The target was a DUF3108 domain-containing protein from Hydrogenivirga.

Target sequence: MKALVVLTLTALSLSPASDKFELKPYLFKSYERYIYDYREVFRGVRNTGRFEIVIRKKGKEYEVTIGGRYREWEGVVSERFTDASEVAGFVLMKSYFNHHWLIPLTRTLFSKALVKVLRAKNLDLSPGVKKLDEDTLRVVRKCKVGGLSGRMIEILKGKEVVFRLCLSPYTSLPTYVYKKSEEGNLYEIKLLEYSDLK

Starting minibinder: SELEEMAEKVMKKFEDDGIDLEVANLEKEHADLVKELVKEDPEVRKIYDKFKKKGYSEKEIYPVLFVVIAQEIFKALINS

In silico complex, binder last:
């Protein structure tokens, strides 16, 4: 029996109020407002950002407005969507050209580690530890960010956490994202404020 | 397929918005992910080959495929 596996399982054998945790099956509410703080260490340099995301339902569409700043860049973008998953593509496309202040959102959220979890069909939010391959573990534990309870998905490579994602049943978007790149850069997006009331 | 339709919609959106795909700022990690999926996923590879046959370069196809992949990731997160 491998000592790492035994120690990990022992540390996670706590009482599981989490068995009743249920994420909503999707969808943006009629109004949501998120304020995020962003911090990074990129090639040894610390930078920060701040983002506001506002989502308004307009009939069968959602209007998503993202405003923010990062380094010397700032701006606001807005678009309507019928499919909430298209928000990710919108942010990516805008960041490719002249909305470089959006780069932190795309850089931090989309990682090879998260894709490995999704391809292995291991997006199971029950607390616990699962080995994904010889060097990679997925750990699920409780989190509370921005005053909101949720589940933290951690991905470890060796002994290092390379990705964290906190998902809450009270919000449509994550409350926390952390990534350590292969180059050793660190990225963090943290929810400061959430409101579903105008 | 659904992924093929999504990829064609994304490619059209890039072109309609006047986005020069060869100057798109695709991070190395994301390009590497697309490369792995083209090798490992038959559906992604079929989409890649279809765009190649239409005359697009790898540099033009990869940002489009990454957008598709990112939208599928986000969909899975929202629906979990």
């Amino acid at each position: 029996m491998k000592a790492l596996v035994v120690l990990t399982l022992t540390a996670l054998s706590l009482s599981p109020a989490s068995d009743k945790f249920e994420l909503k099956p999707y969808l943006f509410k009629s109004y949501e407002r998120y304020i995020y703080d962003y911090r990074e260490v990129f090639r040894g340099v610390r930078n920060t950002g701040r983002f506001e995301i506002v989502i308004r339902k307009k009939g069968k569409e959602y209007e998503v407005t993202i405003g923010g700043r990062y380094r010397e860049w700032e701006g606001v973008v807005s678009e309507r969507f019928t499919d909430a998953s298209e928000v990710a593509g919108f942010v990516l496309m805008k960041s490719y050209f002249n909305h470089h202040w959006l780069i932190p959102l795309t850089r931090t959220l989309f990682s090879k580690a998260l894709v490995k979890v999704l391809r292995a069909k291991n997006l199971d939010l029950s607390p616990g530890v699962k080995k994904l391959d010889e060097d990679t573990l997925r750990v699920v534990r409780k989190c509370k960010v921005g005053g909101l309870s949720g589940r933290m998905i951690e991905i470890l490579k060796g002994k290092e956490v390379v990705f964290r994602l906190c998902l809450s049943p009270y919000t449509s978007l994550p409350t926390y994202v952390y990534k350590k790149s292969e180059e050793g850069n660190l990225y963090e997006i943290k929810l400061l404020e959430y409101s579903d009331l105008k | 397929s659904e992924l093929e339709e999504m990829a064609e919609k994304v490619m059209k959106k890039f072109e309609d918005d006047g986005i020069d795909l060869e100057v798109a700022n695709l991070e190395k990690e994301h390009a590497d992910l697309v490369k792995e999926l083209v090798k490992e996923d038959p559906e992604v590879r079929k989409i890649y080959d279809k765009f190649k046959k239409k005359g697009y370069s790898e540099k033009e196809i990869y940002p489009v495929l990454f957008v598709v992949i990112a939208q599928e990731i986000f969909k899975a997160l929202i629906n979990s």

All structures and binding effects described here were computed, and none was measured.

The first mutant, p.Ala76Ile, ranked far worse than the starting design. Ala76, in the binder's fourth helix, had only grazed target Leu118 and Leu123. Isoleucine offered more hydrophobic surface, but the complex could no longer be modelled reliably, and those faint contacts did not explain why.

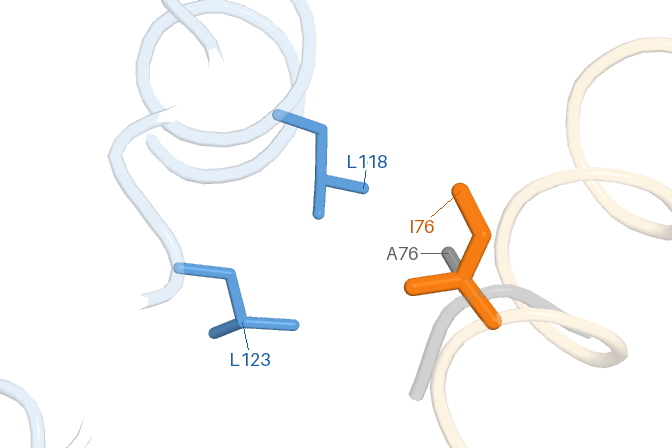
Ala76Ile overlaid on the earlier pose near target Leu118 and Leu123, with the old side chain gray, the new one orange and target residues blue. The close-ups each come from a single predicted structure, whose polar contacts are dashed; some don't hold up in repeat predictions, and the text doesn't count them.

Mutant p.Lys9Asn/p.Glu27Gln/p.Glu29Arg was predicted to impair binding severely. Binder Lys9, Glu27 and Glu29 had formed salt bridges with target Glu86, Arg107 and Lys179, respectively. Neutralizing two charges and reversing the third probably spoiled that complementarity, though no credible complex emerged to show which mattered.

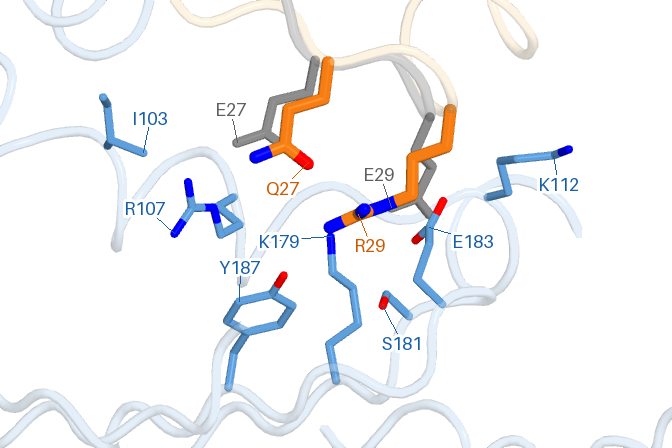
Glu29Arg and Glu27Gln overlaid on the earlier pose, with target Arg107, Lys112 and Lys179.

With p.Ile19Val/p.Glu40Met/p.Lys75Gln, predicted binding was much weaker. On the binder, loop residue Ile19 had rested against target Phe97, Glu40 had paired with target Arg119, and Lys75 had lain against target Ser85. The mutant shortened a hydrophobic side chain and removed two charges, and its placement became uncertain.

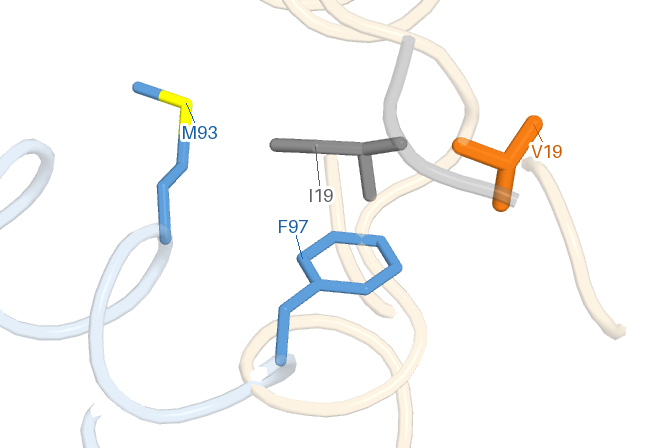
Ile19Val overlaid on the earlier pose beside target Met93 and Phe97.

Mutant p.His30Met/p.Glu36Tyr/p.Asn79Leu underperformed badly in silico. In the binder's second helix, His30 had hydrogen-bonded to the backbone of target Phe110 and Glu36 had paired with target Lys112, while binder Asn79 was peripheral. Methionine and tyrosine could not reproduce that chemistry, a possible reason why no dependable pose was found.

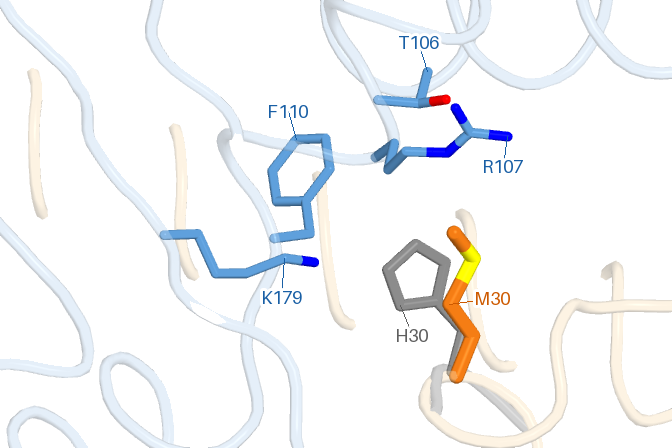
His30Met overlaid on the earlier pose among target Thr106, Arg107, Phe110 and Lys179.

The mutation p.Ala70Gly was predicted to weaken binding sharply. The methyl group of Ala70, in the binder's fourth helix, had sat against target Phe110, and without it the model found no convincing arrangement. Glycine may have both left a gap and loosened the helix.

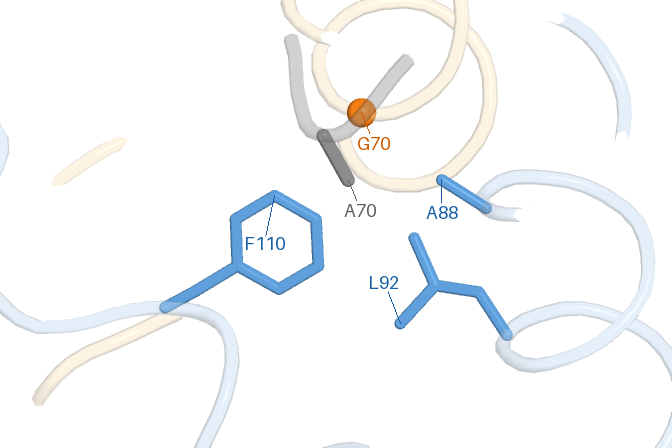
Ala70Gly with target Ala88, Leu92 and Phe110.

Mutant p.Asp17Glu ranked better and became the working design. Asp17, in the binder's first helix, had made no consistent target contact, whereas glutamate just reached target Met93. So light a touch hardly explained the gain, although glutamate's greater helix propensity might have helped.

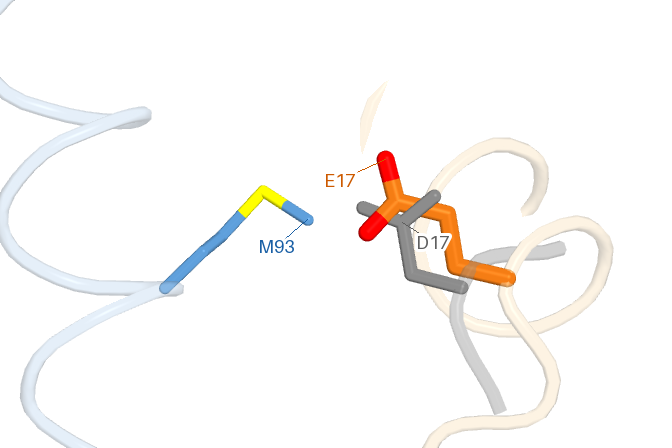
Asp17Glu next to target Met93.

For p.His30Phe, predicted binding was far weaker than for the working design. Phenylalanine kept a ring but could not make histidine's hydrogen bond, and it only brushed target Phe110. The binder shifted, losing contacts of its Glu27, Glu29 and Phe74 with target Arg107, Lys112 and Phe28, respectively. The hydrogen bond seemed to help position the whole binder.

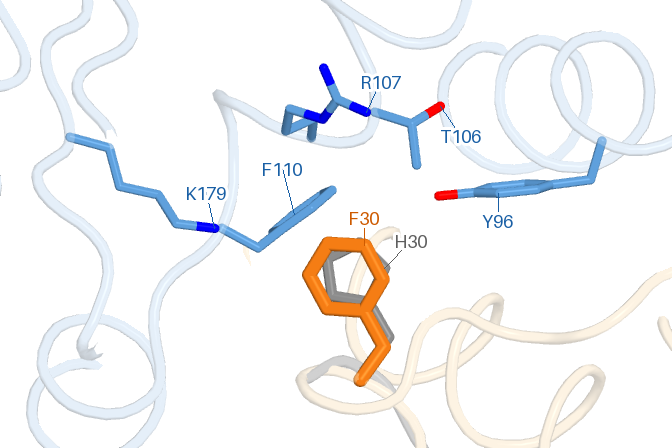
His30Phe among target Tyr96, Thr106, Arg107, Phe110 and Lys179.

Mutant p.Glu17Arg/p.Leu37Ile/p.Glu40Asp ranked much worse and gave no trustworthy pose. Binder Leu37 had packed against target Arg119, with which binder Glu40 formed a salt bridge. Branching one and shortening the other could have disturbed both contacts, but the charge reversal at binder position 17 was also a possible cause.

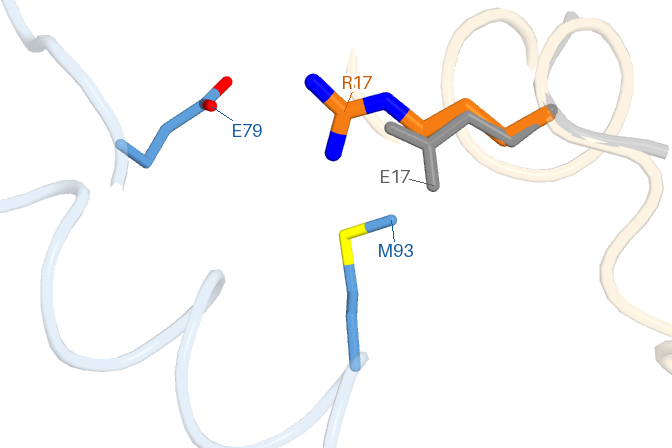
Glu17Arg overlaid on the earlier pose near target Glu79 and Met93.

The substitution p.His30Asp was predicted to impair binding. Aspartate lost the hydrogen bond to the backbone of target Phe110 and made only a faint contact with target Lys179. As the pose moved, binder Lys9, Leu26 and Glu27 lost interactions with target Glu86, Tyr96 and Arg107, respectively. Polarity alone was apparently not enough here.

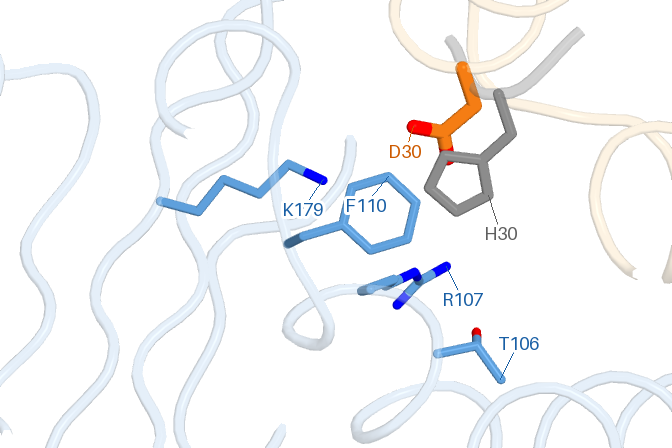
His30Asp with target Thr106, Arg107, Phe110 and Lys179.

Mutant p.Glu29Met underperformed by a wide margin in silico. Glu29, early in the binder's second helix, had packed against target Lys112, hydrogen-bonded to its backbone and formed a salt bridge with target Lys179. Methionine had a similar reach, yet the complex was left unresolved, suggesting that the carboxylate was what counted.

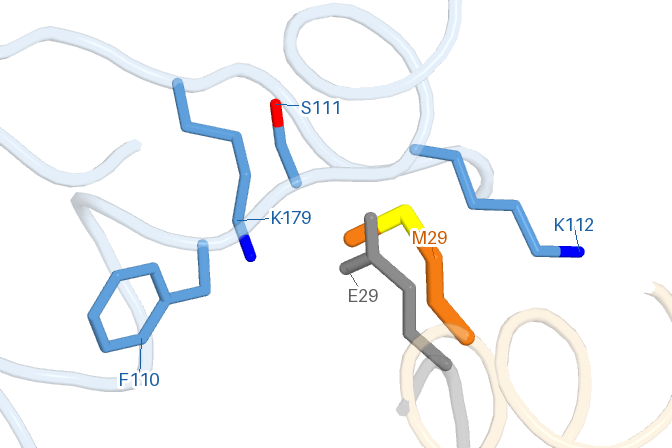
Glu29Met overlaid on the earlier pose with target Phe110, Ser111, Lys112 and Lys179.

With p.Lys13Tyr/p.Leu33Phe/p.Phe66Tyr, predicted binding was far weaker. Binder Lys13 had paired with target Glu79 and packed against Met93, while binder Leu33 had met target Val115, and binder Phe66 had met target Leu92 and Phe110. The lost charge, extra bulk or a hydroxyl in hydrophobic surroundings could each have prevented a well-defined pose.

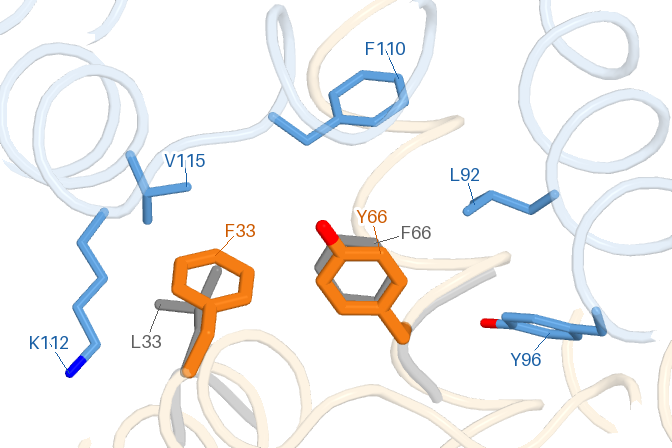
Phe66Tyr and Leu33Phe overlaid on the earlier pose with target Leu92, Phe110 and Val115.

Mutant p.Asn25Leu/p.Leu77Tyr/p.Ser80Arg ranked far worse and could not be placed reliably. Binder loop residue Asn25 had lain against target Tyr96, sharing a backbone hydrogen bond, and binder Leu77 had packed against target Leu109. Ser80, at the binder's end, had only skimmed the target. Crowding by the larger replacements was plausible but unconfirmed.

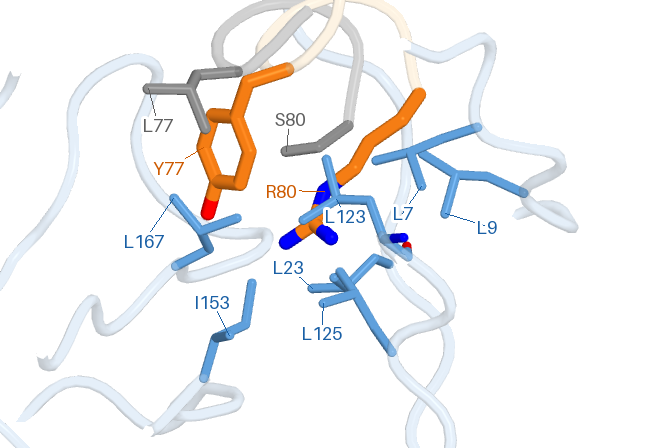
Leu77Tyr and Ser80Arg overlaid on the earlier pose near target Leu23, Leu123 and Leu167.

Mutant p.Val23Lys/p.Asn79Gln/p.Ser80Gln was predicted to strengthen binding and became the working design. Binder Gln80 packed against target Leu23, which serine had scarcely reached. Binder Lys23 lightly touched target Phe97 as well as Tyr96, and binder Gln79 traded faint contacts with target residues 25 to 27 for one with Lys24. Binder Glu27 stopped packing against target Arg107. Longer polar side chains may have suited these edges, but no mutation was tested alone.

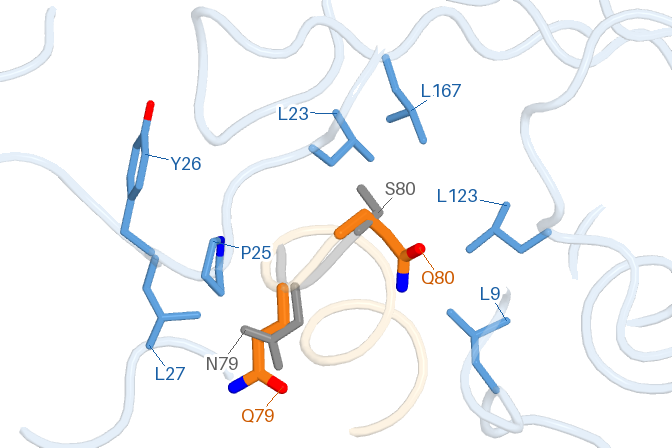
Ser80Gln and Asn79Gln near target Leu23, Pro25, Tyr26 and Leu27.

For p.Glu43Tyr/p.Ala70Asp/p.Gln71Lys, predicted binding was much weaker, with no settled pose. Binder Glu43 had lacked a regular target contact, but binder Ala70 had met target Phe110, and binder Gln71 had met target Glu86 and Gly89. Burying an aspartate against an aromatic ring was a likely cost, though not an isolated one.

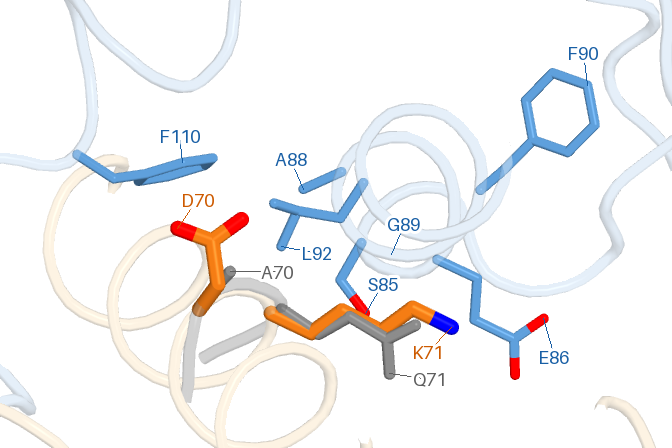
Gln71Lys and Ala70Asp overlaid on the earlier pose with target Glu86, Gly89 and Phe110.

Applied to the current working design, p.Ala76Ile ranked about the same and was not kept. Alanine had grazed target Leu123, whereas isoleucine packed against target Leu118. Binder Glu36 gained a salt bridge to target Lys112, but binder Lys13 lost its bridge to target Glu79, and binder Gln80 left target Leu23. These changes may have cancelled out. The contrast with the first mutant suggested that tolerance here depended on the surrounding sequence.

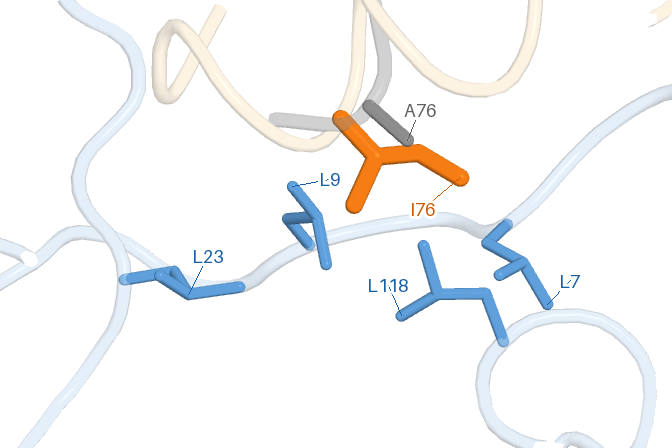
Ala76Ile with target Leu7, Leu9, Leu23 and Leu118.

The mutation p.His30Gly was predicted to weaken binding greatly. Histidine had both hydrogen-bonded to and packed against target Phe110, while glycine made no lasting contact. The binder moved, and its Glu29 and Glu40 lost interactions with target Lys112 and Arg119, respectively. This again pointed to histidine as an anchor.

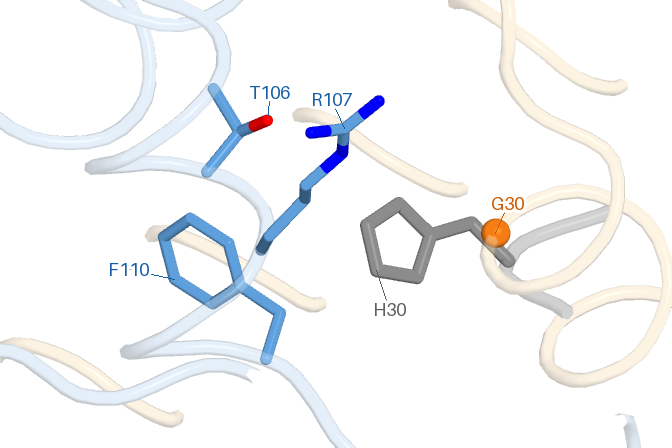
His30Gly beside target Thr106, Arg107 and Phe110.

Mutant p.Leu3Lys/p.Ala24Gly/p.Leu26Arg underperformed heavily in silico. Binder Leu3 had packed against target Leu4, while binder loop residues Ala24 and Leu26 had covered target Tyr96, with Ala24 also meeting target Phe97. All three mutations removed hydrophobic character, which probably explained the lack of a clear pose.

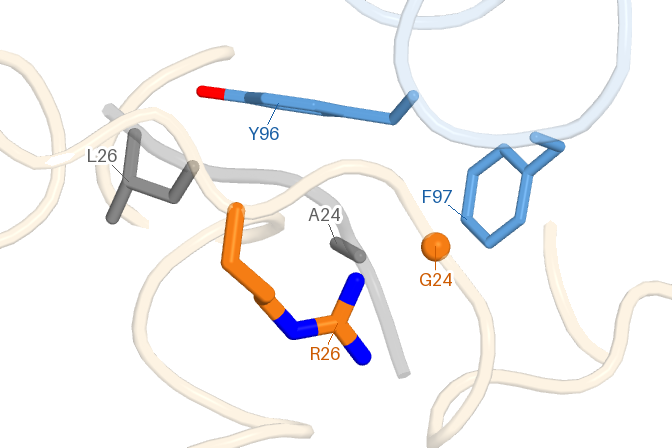
Leu26Arg and Ala24Gly overlaid on the earlier pose with target Tyr96 and Phe97.

Mutant p.Lys9Glu/p.Ala70Ser/p.Glu72Asp ranked worse. Binder position 9 had no persistent contact with either residue, and position 72 stayed marginal. Binder Ser70 gave up alanine's packing against target Phe110 and merely grazed target Leu92. In the shifted pose, binder Glu17 paired with target Lys94 and binder Phe74 gained aromatic contacts, but binder Phe14, Ala24 and Asn25 stopped packing against target Tyr96. Those losses may have outweighed the gains.

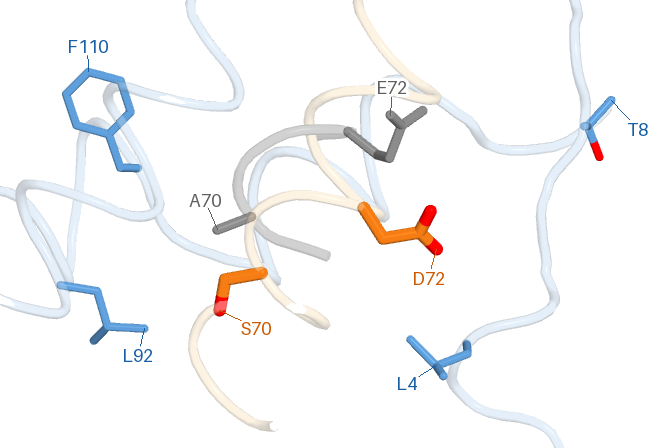
Ala70Ser and Glu72Asp with target Leu4, Thr8, Leu92 and Phe110.

The best design overall was p.Asp17Glu/p.Val23Lys/p.Asn79Gln/p.Ser80Gln, which ranked far better than the start and had a confidently modelled interface.

Final sequence: SELEEMAEKVMKKFEDEGIDLEKANLEKEHADLVKELVKEDPEVRKIYDKFKKKGYSEKEIYPVLFVVIAQEIFKALIQQ

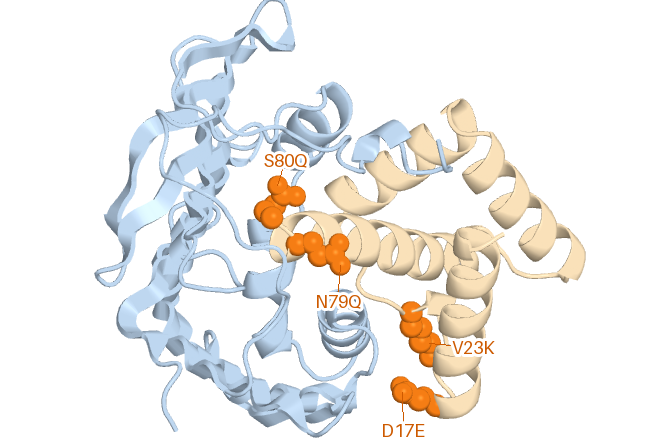
The final complex, with the target pale blue, the binder pale orange and side chains differing from the start as orange spheres.

The predictions favored a hydrophobic fourth helix on the binder, with Phe66, Val67, Ala70, Ile73, Phe74 and Leu77 covering the target surface around Ala88, Leu92, Leu109, Phe110 and Leu118. Position 70 appeared to need a small nonpolar side chain. Binder Phe14, Ile19, Ala24 and Leu26 supplied further nonpolar cover for target Tyr96 and Phe97.

The clearest polar preferences were binder His30, hydrogen-bonded to the backbone of target Phe110, and an acidic residue at binder position 29, facing target Lys112 and Lys179. Binder glutamates 27, 36 and 40 also matched target Arg107 and Arg119, though they were only mutated in combinations.

The predicted gains came at the margins, from glutamate at binder position 17 and the combined lysine and glutamines at 23, 79 and 80. The predictions argued against replacing His30, removing the charge from Glu29 or deleting the methyl of Ala70 and, less directly, against making the binder's hydrophobic contacts polar.